# A nanobody against an archaeal RelE/ParE family toxin

## The target surface

The surface covered by the nanobody consisted of neighboring strands, the loop between two of them, and the edges of nearby helices. It mixed exposed hydrophobic side chains with charged ones. The target was an archaeal type II toxin-antitoxin system toxin of the RelE/ParE family, possibly a single domain of it. All structures and binding outcomes described here came from a computational model, and none was measured in the laboratory.

Target sequence: MIDKENYVVFVSRELEINFENLKENHDLYKNILKAIETLKKDPTSGIKISKKLWPKEYIKKYKITNLWKYNLFNGWRLVYTIKSDQIKIISIIIEWFNHKSYEKRFKY

Starting nanobody: EVQLVESGGGLVQAGGSLRLSCVASGIDISSSYMAWYRQPPGNERDWVATISSFGTEYADSVKGRFTVSRDNAKNTLYLQMNSLEPEDTATYYCWDALFEIWGQGTLVTVSS

Here is the predicted structure of the unmutated complex.
Amino acid sequence: MIDKENYVVFVSRELEINFENLKENHDLYKNILKAIETLKKDPTSGIKISKKLWPKEYIKKYKITNLWKYNLFNGWRLVYTIKSDQIKIISIIIEWFNHKSYEKRFKY
Amino acid sequence: EVQLVESGGGLVQAGGSLRLSCVASGIDISSSYMAWYRQPPGNERDWVATISSFGTEYADSVKGRFTVSRDNAKNTLYLQMNSLEPEDTATYYCWDALFEIWGQGTLVTVSS
Repeated sequence: MIDKENYVVFVSRELEINFENLKENHDLYKNILKAIETLKKDPTSGIKISKKLWPKEYIKKYKITNLWKYNLFNGWRLVYTIKSDQIKIISIIIEWFNHKSYEKRFKY
Repeated sequence: EVQLVESGGGLVQAGGSLRLSCVASGIDISSSYMAWYRQPPGNERDWVATISSFGTEYADSVKGRFTVSRDNAKNTLYLQMNSLEPEDTATYYCWDALFEIWGQGTLVTVSS
């Protein structure tokens, strides 16, 4: 039996470009890189978000069946969903937010 | 509707080459995690290659011989297979991680 490998990807090309543009903000960029490395080792390192709090557009657009948050520095949050195939576990990063934007997103 | 359709399979002699295509519809594959798998006759489905925004990876058995790539304008994933061996005989499938969908497969037969 082959053990599953853990991967981390961005949900879209747009999000990937947004991440690369963070190089001008070294602290956030580095913190997200560290989160990615942690998720490659253990996808369940975040906190599972209750289904009643899931934004409806994540369900419609991304067909999520789980949703997780990973706490970053200074109140930032990274949200992701976990998918799998026969031999891989893939954490798909959907968005990251500062504290205020996270509260707005998850009140809808 | 999200759909993946493979093509390009067929009969080829050992040492030959084939290029498989996987055309996606209903999704934008430009930075998706996508993979090629293969199922030899009477065996389980085996991972072959992965492409994502972080690059490509290959099973040891195909390294140096197979290349995965994508053409974002055509929304198509490719598997270039060179130096084919009889043990490469299988039905080849593409897979998309976000929607967790498979294509129907394309058969590759490599003869001695």

Residues were numbered sequentially along each chain, without an antibody numbering scheme. In the starting model, CDR3 residue L98 lay against target V11, Y62 and I92, while Y33 in CDR1 covered target Y7, V9, K88 and I90. CDR2 met target Y7 and V9, and framework residues Y37 and W47 reached the target loop from D85 to K88. Each round changed the parent sequence, meaning the best design up to that point, and was judged against it.

## CDR3 and the other binding loops

In round 1, L98W in CDR3 made the nanobody much less likely to bind, by the model. Leucine had rested on target V11, Y62 and I92 and hydrogen-bonded through its backbone to K83. The variant could not be placed reliably, perhaps because the indole was too large for this patch.

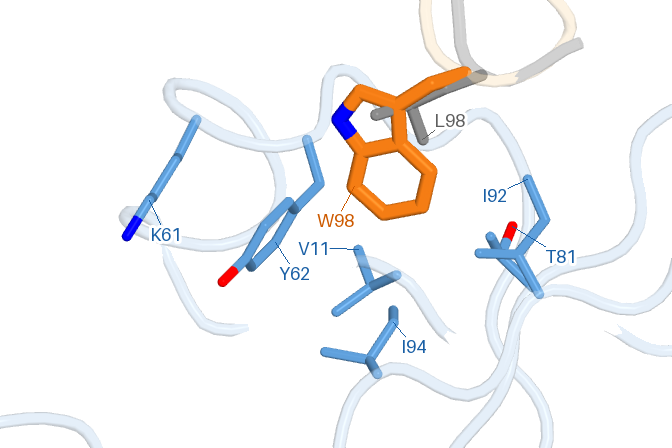
L98W is shown with target V11, Y62 and I92, with the old side chain in gray, the new one in orange and target residues in blue. In every panel, a dashed line is a polar contact in that particular model; only those that persist from model to model count as bonds in the text.

Round 2 tested L98I, which was predicted to bind more tightly and became the parent sequence. Isoleucine kept all of leucine's contacts, so its branching nearer the backbone may simply have fitted better. Elsewhere, binder S31 gained a hydrogen bond to target E16, and binder Y37 and W47 settled against target Q86. Contacts of binder Y37 with target D85, and of binder Y33 with target Y7, were lost.

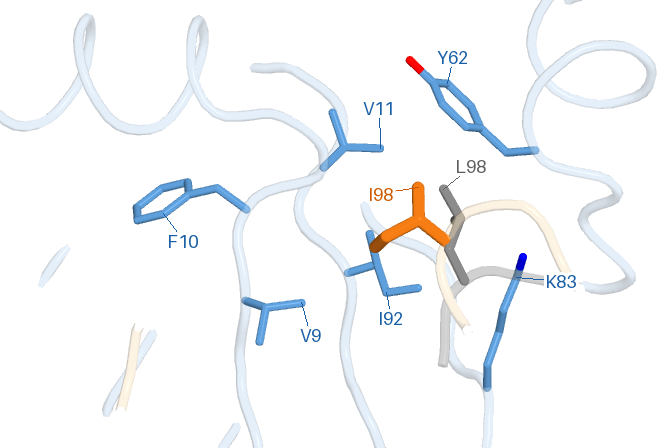
L98I is shown with target V11, Y62, K83 and I92.

With Y33M+F99Q in round 3, binding became far less likely, by the model. Binder Y33 had hydrogen-bonded to target D85 and touched I90, and binder F99 in CDR3 had leaned on target K61 and Y62. No dependable complex emerged without the two rings, and the loss could not be assigned to either alone.

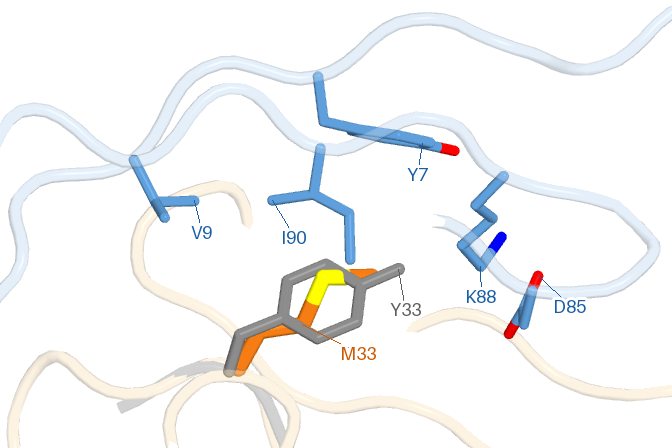
Y33M is shown with target Y7, D85, K88 and I90.

Round 4 combined S53Y+W95K, and the model again rated binding much less likely. S53 in CDR2 had made no lasting contact, whereas W95 in CDR3 had lain against target D85. The variant's position was uncertain. A lysine could in principle pair with that aspartate, but losing the broad indole or crowding CDR2 may have mattered more.

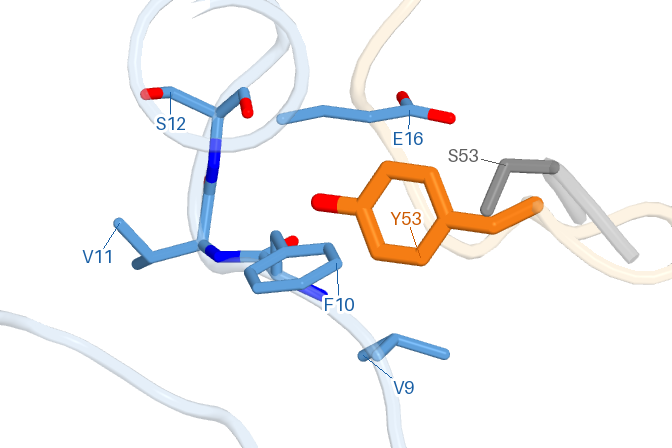
S53Y, laid onto the earlier design's pose, is shown with target V9, F10, V11 and S12.

F99L, in round 5, left predicted binding about the same and was not kept. Leucine still touched target Y62 but exchanged K61 for K63, amid small gains and losses elsewhere. Binder position 99 therefore seemed not to require an aromatic ring.

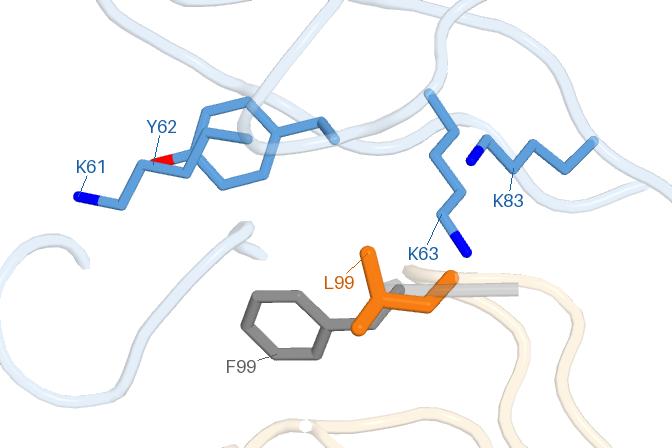
F99L is shown with target K61, Y62 and K63.

## CDR2, CDR1 and the CDR3 tip

Round 6 introduced S53P+F54Y in CDR2. This variant was predicted to bind much more tightly and became the parent sequence. Serine had made no stable contact, and phenylalanine had only grazed target V8 and V9. Proline now sat on target V9, while tyrosine lay against Y7, V8 and K40 and hydrogen-bonded to the V8 backbone. The new hydroxyl plausibly anchored the ring and proline may have stiffened the loop, although neither change was tested alone.

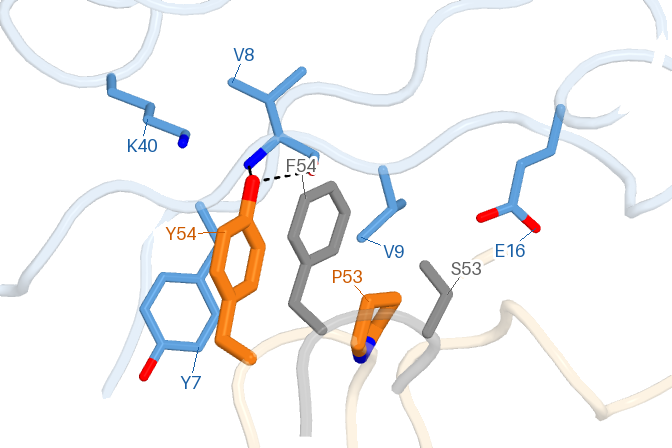
S53P+F54Y is shown with target Y7, V8, V9 and K40.

In round 7, I98F+E100W in CDR3 was far less likely to bind, by the model. Isoleucine had occupied the patch of target V11, Y62 and I92, and glutamate had lain along K83. The model found no convincing arrangement for the two larger rings. Crowding at position 98 would agree with round 1, but E100W may also have contributed.

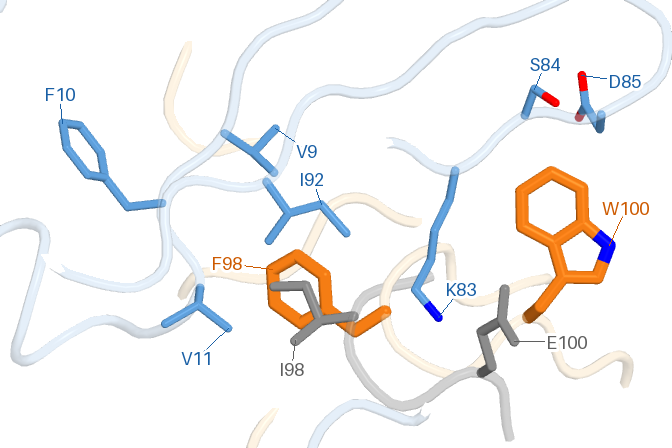
I98F+E100W is shown with target V11, K83, S84 and I92.

Predicted binding was essentially unchanged by S31F in round 8, and the parent sequence was retained. This CDR1 position gave up its hydrogen bond to target E16 and instead laid a ring against R13 and E16 on the helix. The two kinds of contact apparently offset each other.

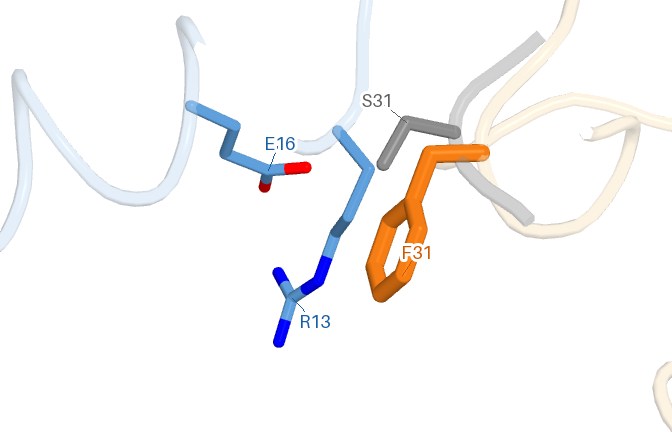
S31F is shown with target R13 and E16.

Round 9 tried Y54L, which was predicted to bind much more weakly. Leucine reached only target Y7, losing V8, K40 and the backbone hydrogen bond. Neighboring binder residues suffered too: P53 left target V9, and E57 no longer hydrogen-bonded to target Y7. Hydrophobicity alone appeared insufficient at position 54.

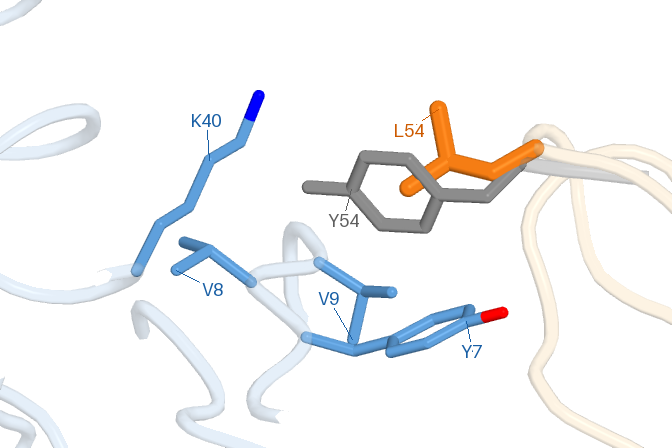
Y54L is shown with target Y7, V8, V9 and K40.

S31N+Y33H, both in CDR1, gave much weaker predicted binding in round 10. Asparagine replaced the hydrogen bond to target E16 with bonds to the backbone of F10, S12 and R13. Histidine kept most of tyrosine's contacts, including the hydrogen bond to target D85, but no longer packed against that residue. These contacts did not readily explain so large a loss, and the added hydrogen bonds did not prevent it.

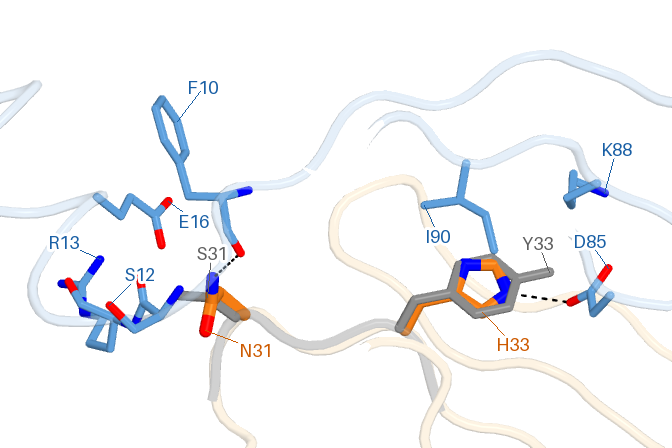
S31N+Y33H is shown with target F10, S12, R13, E16, D85 and K88.

## The hydrophobic patch, the helix and the strand edge

In round 11, A97P+E100Y in CDR3 was predicted to bind more weakly. Alanine had only brushed target K83 and I92, whereas proline touched I90 and made a backbone hydrogen bond to K83. Position 100 moved from target K83 to K63. Between the two changes, binder I98 lost target V11 and Y62, suggesting that the loop had shifted away from its hydrophobic seat.

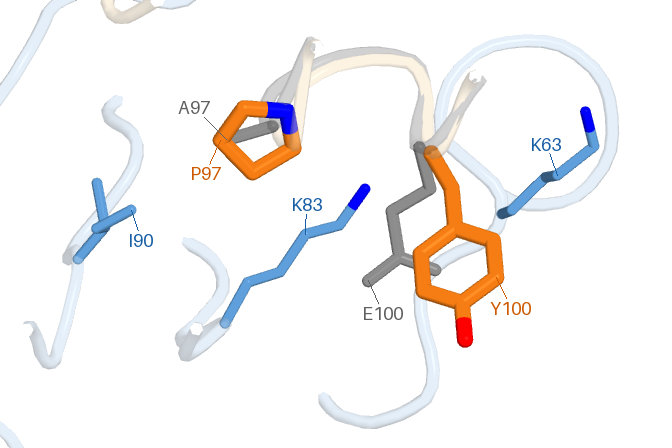
A97P+E100Y is shown with target K63, K83 and I90.

Round 12 paired S52M+I98L, and predicted binding was much weaker. Methionine in CDR2 made fuller contact with target Y7 than serine had, and leucine kept the same partners as isoleucine. However, binder S31 lost its hydrogen bond to target E16, and binder Y33 and Y37 stopped packing against target D85 and Q86, respectively. Reversing round 2 probably accounted for part of the decline.

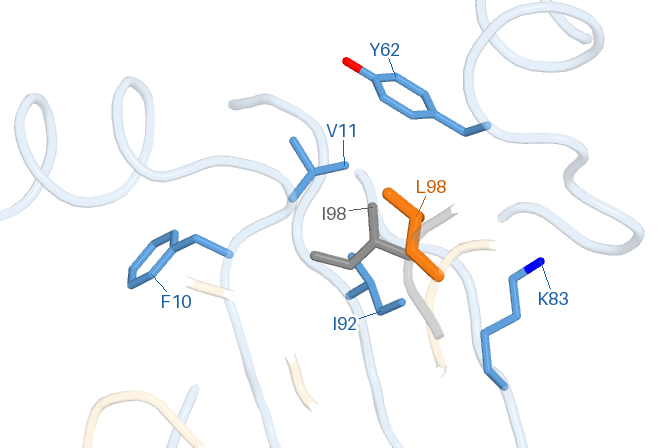
I98L is shown with target V11, Y62, K83 and I92.

The I98M variant of round 13 was predicted to bind more weakly. Methionine retained target V11, Y62 and I92 and the backbone bond to K83, though binder F99 lost target K61 and binder W47 lost target Q86. A flexible, unbranched chain may have held CDR3 in place less well than isoleucine.

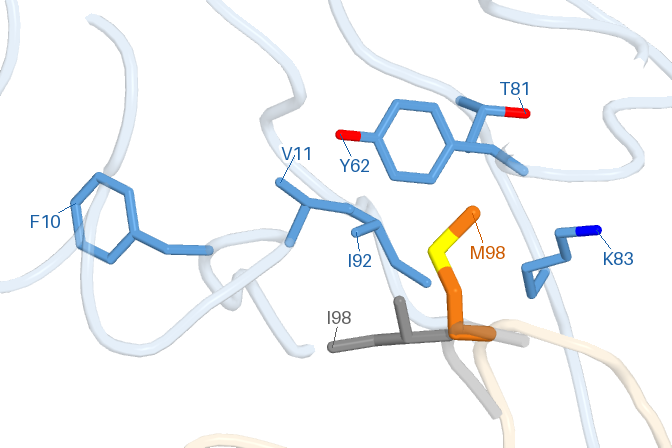
I98M is shown with target V11, Y62, K83 and I92.

Round 14 made the single change S31K, which weakened predicted binding. Lysine formed a salt bridge with target E16 in place of serine's hydrogen bond, but it also brought a positive charge close to target R13. Repulsion there may have outweighed the new ion pair.

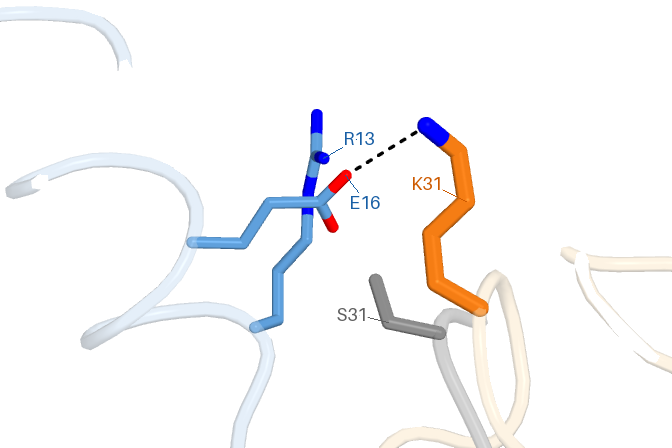
S31K is shown with target R13 and E16.

For Y54R in round 15, the model predicted much weaker binding. Like leucine before it, arginine touched only target Y7, without tyrosine's packing on V8 and K40 or its backbone hydrogen bond. Length and hydrogen-bonding groups apparently could not substitute for the phenol ring, and a positive charge may have been unwelcome near target K40.

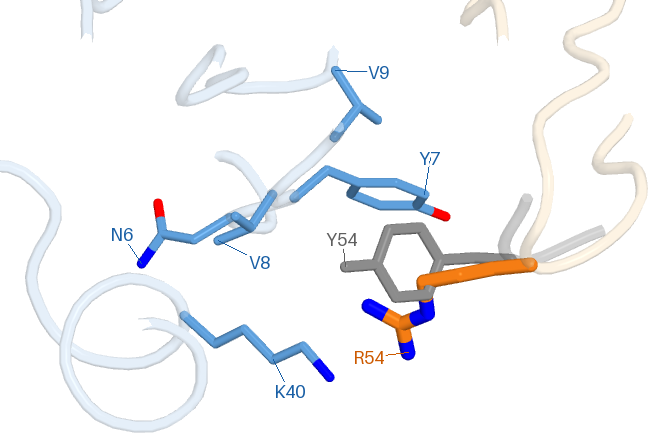
Y54R is shown with target Y7, V8 and K40.

S30G+I98L, in round 16, was predicted to bind much more weakly. S30 in CDR1 had made only marginal contact with target R13, and glycine made no consistent contact. Leucine again kept isoleucine's partners. Binder E100 gained a salt bridge with target K83, but binder S31 lost its bond to target E16, as in round 12. The return to leucine and a looser CDR1 could both have contributed.

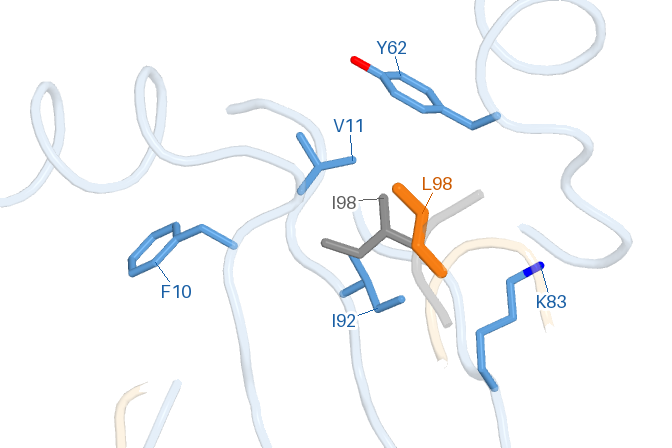
I98L is shown with target F10, V11, Y62 and I92.

## CDR2 beside target Y7 and the D85 loop

Round 17 tested E57L in CDR2, which was predicted to bind more tightly and became the parent sequence. Glutamate had hydrogen-bonded to target Y7 and formed a salt bridge with K88, but it also lay near the like charge of target E5. Leucine simply rested on Y7. Binder S52 also came against that ring, and binder E100 gained a salt bridge with target K83. Relief of repulsion and added nonpolar contact presumably outweighed the lost polar bonds.

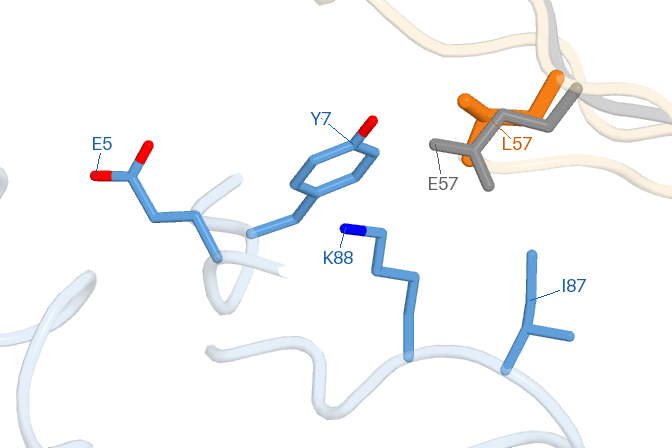
E57L is shown with target E5, Y7 and K88.

In round 18, T50V in CDR2 led to much weaker predicted binding. Threonine had been at the fringe of target D85 and I87, and valine made no persistent contact. Binder Y33 nevertheless lost both its packing and its hydrogen bond with target D85, and binder Y37 stopped packing on target Q86. Because the two side chains are similar in size, the threonine hydroxyl may have helped organize this polar region.

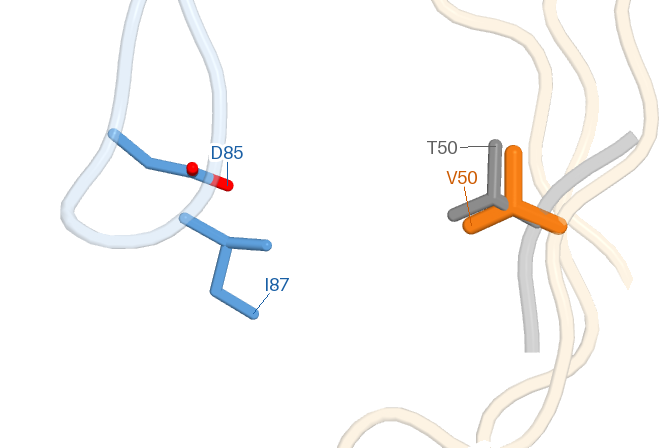
T50V is shown with target D85 and I87.

Round 19 combined Y54R+L57K in CDR2, a variant predicted to bind much more weakly. Arginine touched target Y7 and hydrogen-bonded to the N6 backbone, but lost tyrosine's hold on V8 and K40. Lysine only skimmed target E5, Y7 and I87, where leucine had packed on Y7. Binder Y33 and Y37 also lost their hydrogen bonds to target D85. Y54R had been costly alone, so the effect of L57K remained unclear.

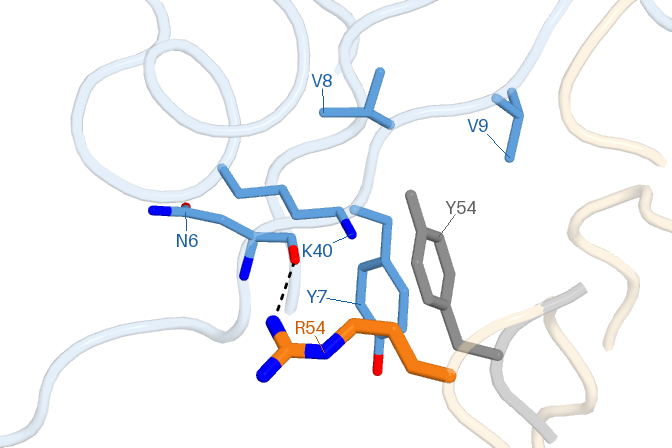
Y54R is shown with target N6, Y7, V8 and K40.

## The final interface

The best design was the parent sequence established in round 17, carrying S53P+F54Y+E57L+L98I. It was predicted to bind much more tightly than the starting nanobody, and its interface was modelled with confidence.

Final nanobody: EVQLVESGGGLVQAGGSLRLSCVASGIDISSSYMAWYRQPPGNERDWVATISPYGTLYADSVKGRFTVSRDNAKNTLYLQMNSLEPEDTATYYCWDAIFEIWGQGTLVTVSS

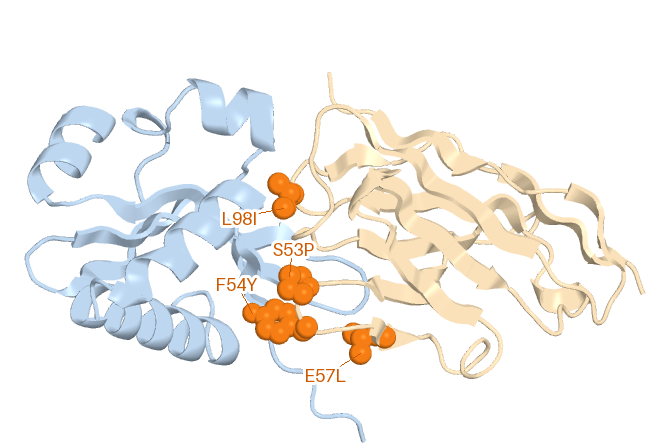
The whole final complex is shown with the target in pale blue, the binder in pale orange and the side chains that differ from the start as orange spheres.

The predictions favored two anchors. One was binder Y54, packed against target Y7, V8 and K40 and hydrogen-bonded to the V8 backbone, with binder P53 on target V9 and a neutral, hydrophobic L57 on target Y7. The other was binder position 98 on target V11, Y62 and I92, where isoleucine did better than leucine or methionine.

The target loop around D85 and Q86 appeared to need polar and aromatic partners. Binder Y33, Y37, W47 and W95 supplied these, with T50 in apparent support, although the evidence for Y33 and W95 came only from paired changes and Y37 and W47 were never varied. Positions 31 and 99 were more tolerant, accepting phenylalanine and leucine, respectively, without predicted gain.

The predictions argued against bulky rings at binder position 98, leucine or arginine at 54, and valine at 50. They also disfavored charges placed beside like charges, as with binder K31 near target R13 or binder E57 near target E5, even when the same side chain formed a salt bridge.